We started from a 94-residue minibinder set against an RNA 2',3'-cyclic phosphodiesterase from Betaproteobacteria.

The target sequence: MTHPDASAPTDRLFLALWPDTRLRGALARHADDWRWPRSARRVRTEKLHLTLHFIGEVVRSRTAALIDALAVPCAPFQLALGRPANWAHGLAVLEIVRPPAALADLHGALGEALQRAGLAVERRAFRPHVTLARQAAGALPPAQGPELAWAVRGYALVVSDPGAGGGYRVLAHYPAQGAGG

The starting binder: GYRYRYSSDSLNAYFYADIGEDSVYVNAYYSSRDKSGKRRSKSLKKSKKASKKKRKKVKKLAEDYLYALEDADEEDIQEFFEEFDEEFEKIFNQ

The binder sat with its first helix against the target's W87, A88, H89 and the loop around R124. The binder loop that followed reached toward the target's R12, H49, T51 and F54. Tyrosines on the binder's first strand supported one side, and its second helix met the target's R41, R134 and H89. All the structures and binding effects here were model predictions, so experiments might tell a different story. Each step mutated the best design so far, the incumbent, and was compared with it.

We began with A to P at position 72, in the binder's loop, and the computed effect on binding was flat. The alanine's backbone had hydrogen-bonded to the target's R12, whereas the proline only grazed R12 and R134. Next door, the binder's D71 gave up the target's H49 but found K47 and R134, which may have compensated. The starting design stayed.

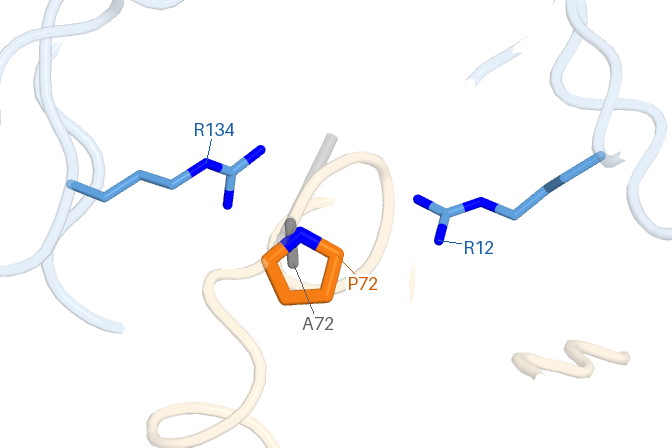
A to P at binder position 72 near the target's R12 and R134, with the old side chain gray, the new one orange and target residues blue. Each close-up shows one of several predicted models, with close polar atoms joined by dashes; a bond that most other predictions lack is treated as absent in the text.

Next we evaluated E to I at position 70, in the same loop. This binder was predicted to bind far more weakly than the incumbent. The glutamate had lain against the target's T51 and F54, formed a salt bridge with R124 and bonded to R12 through its backbone. The isoleucine variant could not be placed reliably, so I can only infer that the site needed a polar partner for R124.

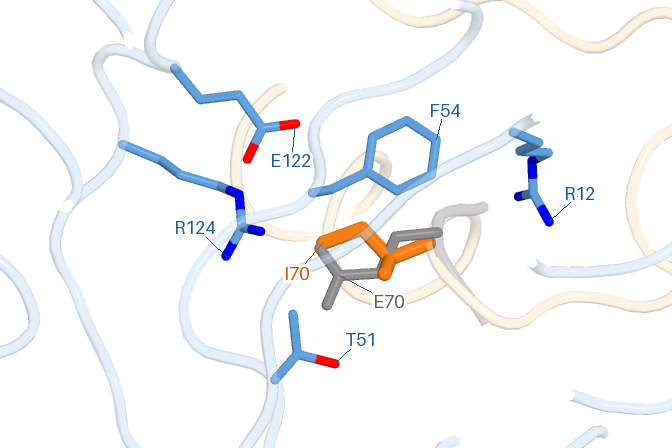
E to I at binder position 70, with the target's R12, T51, F54, E122 and R124.

The E to Y variant at position 70 was also built from the incumbent, and was the weaker binder in the model. Tyrosine touched the target's F54 and R124 and hydrogen-bonded to E122, an acid that had been close to the glutamate's own negative charge. But the salt bridge and the bond to R12 were gone. Relieving that repulsion apparently did not repay the loss, and E70 stayed.

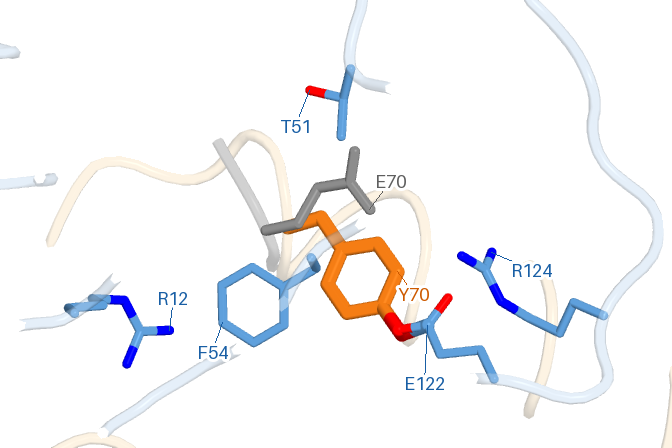
E to Y at binder position 70, with the target's R12, T51, F54, E122 and R124.

Then came A to L at position 68 with E to T at position 74, computed to be strongly negative for binding. In the first helix, A68 had rested on the target's H89, its backbone bonded to R134. In the second, E74 had shared a backbone hydrogen bond with the target's P162. No trustworthy arrangement emerged for the variant. Leucine may have crowded a tight spot, but either mutation could have been responsible.

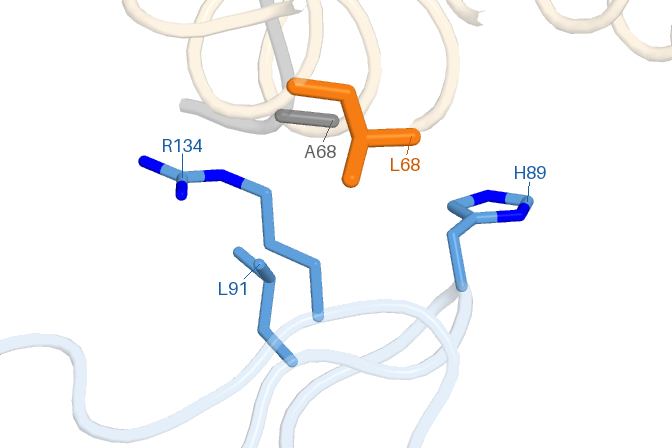
A to L at binder position 68, with the target's H89, L91 and R134.

We evaluated Y to F at position 65, in the first helix, and this binder was expected to bind more strongly. The tyrosine had leaned on the target's H89, while the phenylalanine, lacking the hydroxyl, only brushed it. Elsewhere, the binder's E83 gained a hydrogen bond to H89 and its E75 a salt bridge to the target's R41, although backbone bonds from A68 and A72 disappeared. Any benefit seemed indirect. This became the incumbent.

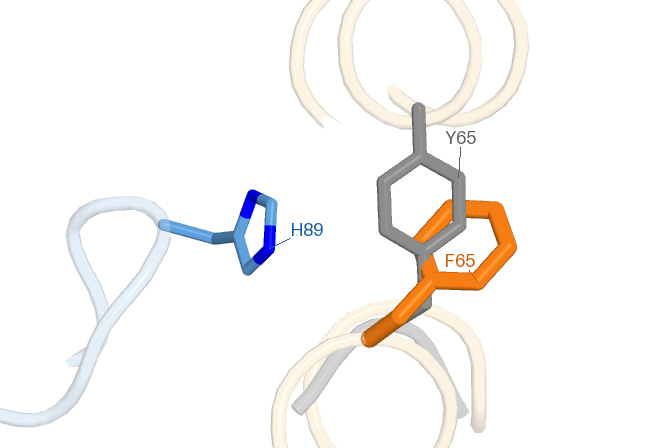
Y to F at binder position 65, beside the target's H89.

A variant with E to D at position 21 was neither stronger nor weaker in the prediction. Neither acid kept up a contact with the target from this loop. The salt bridge from the binder's E75 vanished without apparent cost, and we kept the incumbent.

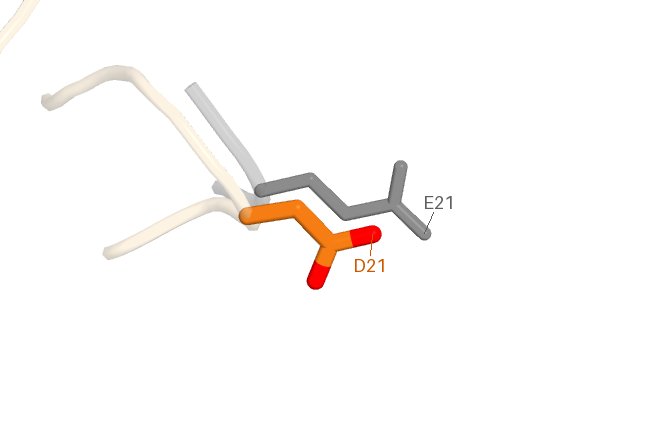
E to D at binder position 21, with no target residue near enough to draw.

For D to K at position 73 with E to L at position 75, the computed effect was negative. Both acids, one in the loop and one in the second helix, had paired with the target's R41. The binder shifted, with K73 reaching the target's R12, F14, H49, T51 and F54 and L75 finding no lasting partner. The first helix lost hydrogen bonds to the target's R124 loop. New contacts evidently did not make up for the old ones, though I cannot apportion blame between the mutations.

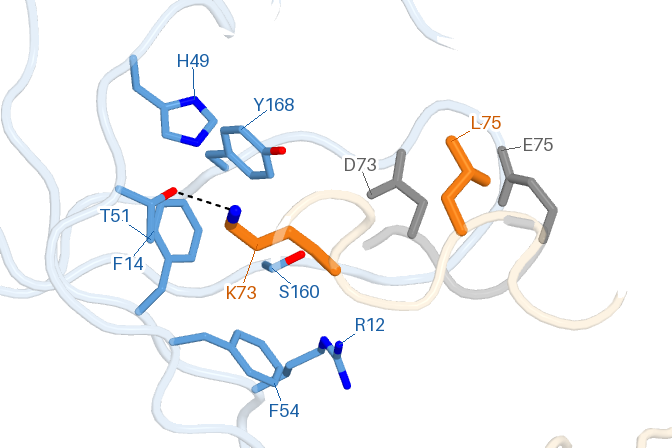
D to K at binder position 73 and E to L at 75, with the old binder laid onto the new pose near the target's R12, F14, H49, T51 and F54.

We evaluated S to K at position 10, and predicted binding was about as strong as the incumbent's. Neither side chain engaged the target from this binder loop, so the added charge had no steady partner. We kept the serine.

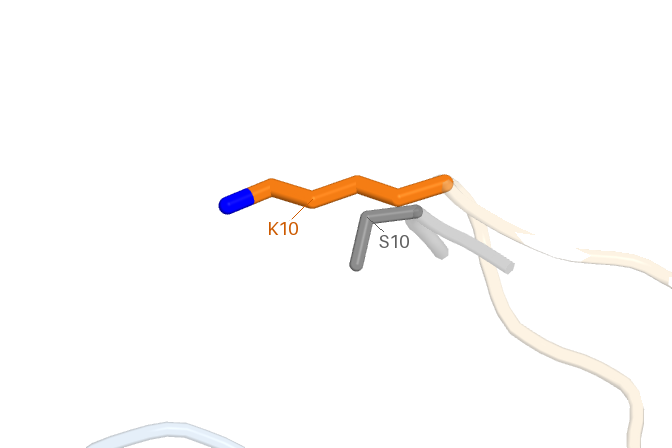
S to K at binder position 10, with no target residue close enough to show.

The variant with S to T at position 47 was modelled as neither stronger nor weaker. This position on the binder's fourth strand lay outside the interface with either residue. Threonine generally suits strands, but it was not carried forward.

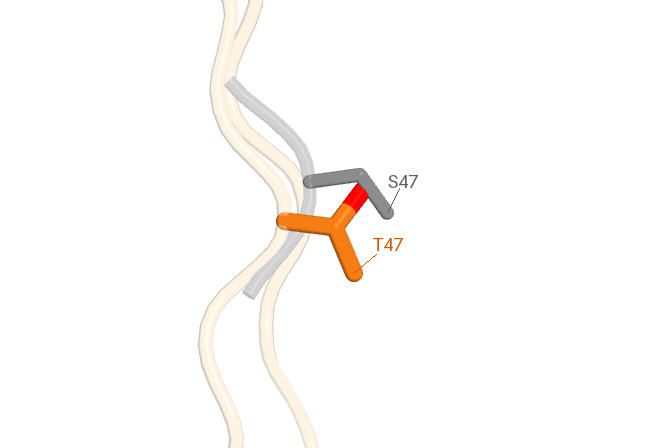
S to T at binder position 47, with no target residue within drawing range.

G to N at position 1 with Y to W at position 67 came out negative for predicted binding. At the binder's tip, asparagine just reached the target's R123, where glycine had made no stable contact. In the first helix, Y67 had nestled among the target's W87, R124, R127 and H129, hydrogen-bonding to the backbone of A125 and R127. Tryptophan kept those neighbours but lost the bonds. I suspect the missing hydroxyl, although this pair did not isolate it.

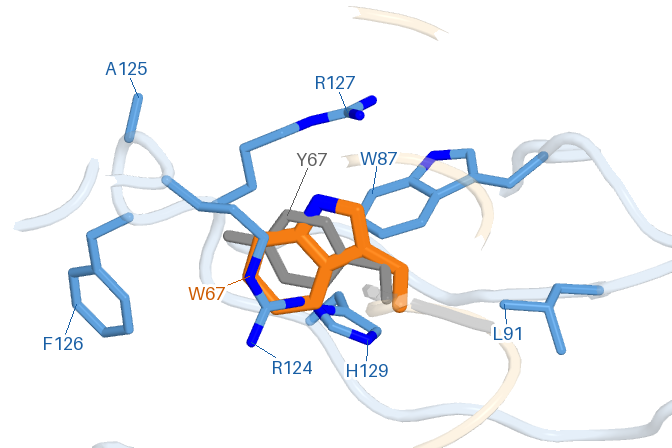
Y to W at binder position 67, among target residues including W87, R124, A125, R127 and H129.

We evaluated F to S at position 80, in the second helix, and the model had this binder binding more strongly. Phenylalanine had pressed against the target's H89, and serine hydrogen-bonded to it instead. The binder's E83 also gained a bond to that histidine's backbone, and A68 recovered its bond to the target's R134, while a few other polar contacts lapsed. A small polar group plausibly let the helix settle around H89. This was the new incumbent.

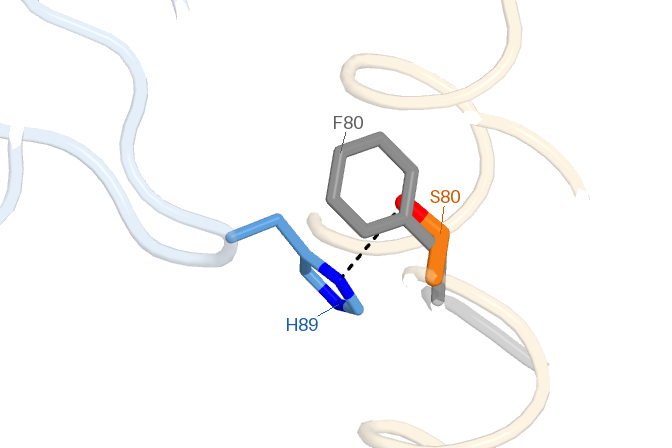
F to S at binder position 80, beside the target's H89.

From it came a variant with L to A at position 61 and F back to Y at position 65, which was the stronger predicted binder. Both sat in the first helix. Position 61 had no sustained target contact before or after, and either ring at 65 lay against the target's H89, so the contacts did not explain the gain. Tyrosine's merit may have depended on its surroundings, or alanine may have helped. Both were carried forward.

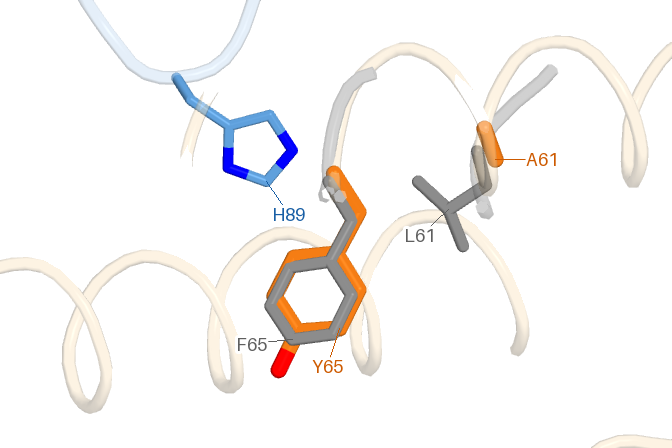
F to Y at binder position 65 and L to A at 61, with the target's H89.

We computed D to K at position 9 with E to D at position 82, and the result was flat for binding. These loop and second-helix positions stayed clear of the target. The binder's E70 lost a hydrogen bond to the target's T51 with no evident penalty, and the incumbent stood.

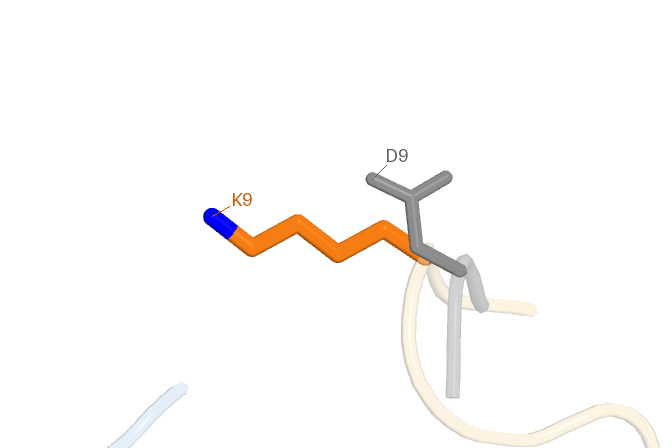
D to K at binder position 9, with no target residue near enough to draw.

We evaluated S to K at position 10 again, now in the updated incumbent, and expected binding was about the same. As before, neither residue held on to the target, and the mutation was left behind.

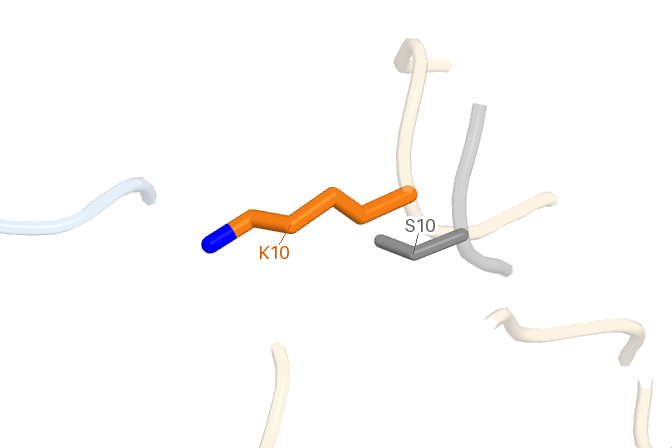
S to K at binder position 10, with no target residue close enough to show.

The variant with S to V at position 80 and E to I at position 83 was the weaker binder by prediction. From the second helix, S80 had hydrogen-bonded to the target's H89 and E83 to its backbone. Valine made only glancing contact, and isoleucine none that lasted. These hydrocarbon side chains cannot form such bonds, which probably explained the decline, though their separate shares were unknown.

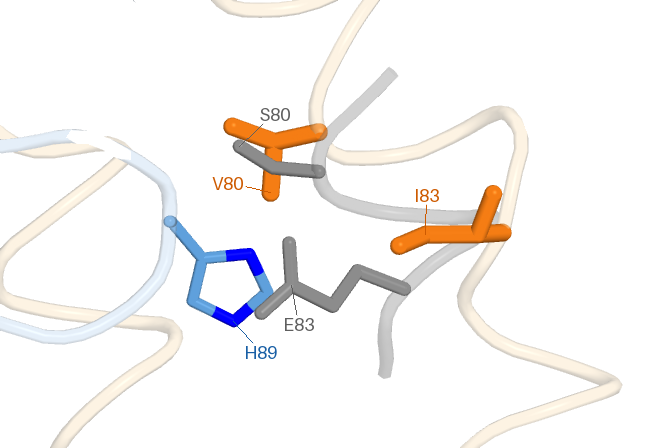
S to V at binder position 80 and E to I at 83, with the old binder laid onto the new pose beside the target's H89.

D to N at position 64 with L to F at position 69, both in the first helix, had a large negative effect on computed binding. Asparagine still touched the target's A88 but lacked aspartate's salt bridge to R127. Phenylalanine kept leucine's backbone bond to the target's R12 and added contact with F54. Meanwhile, the binder's Y67 lost its bond to R127 and its contact with H129. The lost charge, the added bulk or both may have unseated that tyrosine.

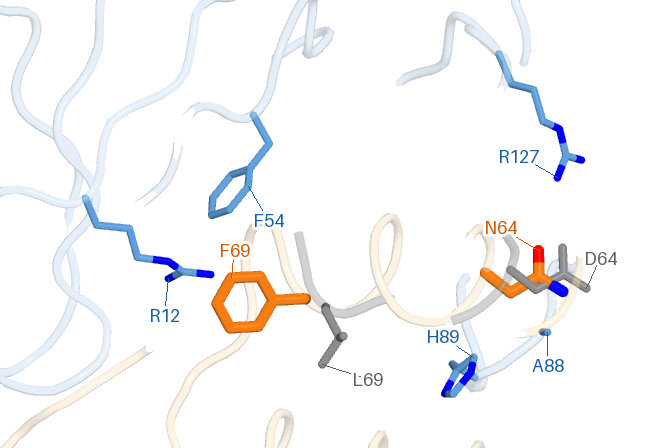
D to N at binder position 64 and L to F at 69, with the target's R12, F54, A88, H89 and R127.

We evaluated D to K at position 9 together with S to K at position 10, and predicted binding roughly matched the incumbent's. This previously idle binder loop now bonded through its backbone to the target's E57, and K10 reached the target's T10 and P162. However, the binder's Y2 and L66 lost contacts with the target's R124. It looked like an even trade, and the incumbent remained.

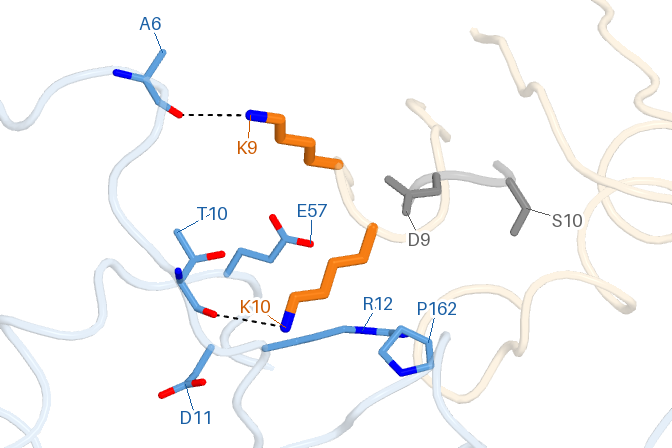
D to K at binder position 9 and S to K at 10, with the old binder laid onto the new pose near the target's T10, E57 and P162.

Built from the incumbent, D to K at position 9 alone was neither stronger nor weaker in the model. Without the neighbouring lysine, it made no persistent contact with the target, just like the aspartate. We did not keep it.

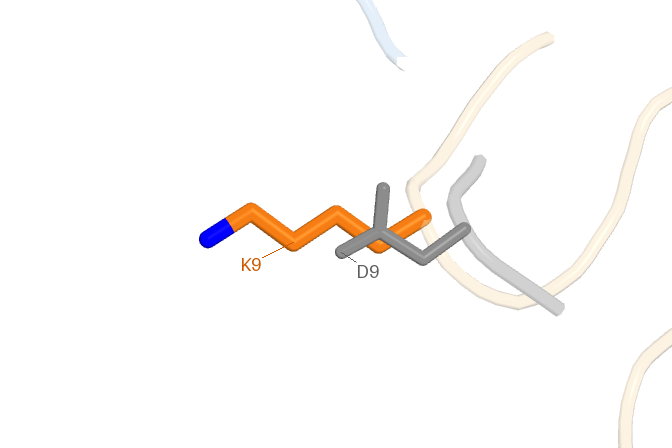
D to K at binder position 9, with no target residue within drawing range.

That left the incumbent carrying A61 and S80, with Y65 restored, as the best design overall. It was predicted to bind far better than the start, with a confidently modelled interface.

Its sequence: GYRYRYSSDSLNAYFYADIGEDSVYVNAYYSSRDKSGKRRSKSLKKSKKASKKKRKKVKKAAEDYLYALEDADEEDIQESFEEFDEEFEKIFNQ

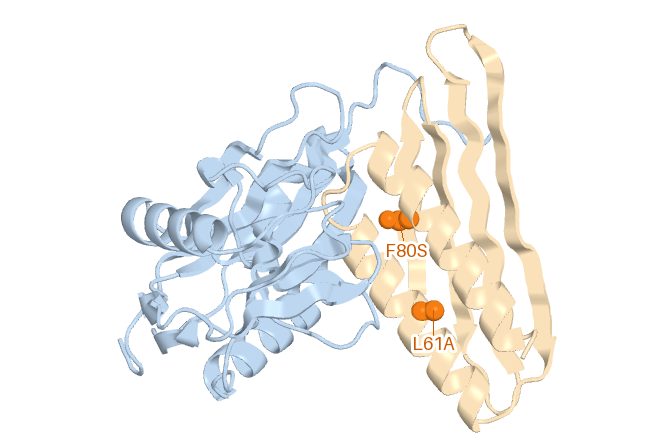
The final complex, with the target pale blue, the binder pale orange and the side chains that differ from the start as orange spheres.

So what did this target want? The predictions favored acids facing its arginines: the binder's E70 at R124, D64 at R127, D73 at R41, and D76 at R41 and R134. The evidence was most direct for E70. They favored tyrosine at binder position 67, offering both a ring and a hydroxyl to the target's R124 loop. Around the target's H89, they favored a small hydrogen-bonding residue at 80, supported by E83, with an aromatic ring at 65. The binder's Y2, Y4, Y6 and D71 completed the interface but were never varied.

The predictions argued against replacing interface acids or S80 with hydrophobic residues, reversing the charge at 73, or adding bulk at 67, 68 or 69, though most of those warnings came from paired mutations. Peripheral mutations at binder positions 9, 10, 21, 47 and 82 made little computed difference. What the model favored here was keeping charges and hydrogen bonds matched around a snugly seated tyrosine.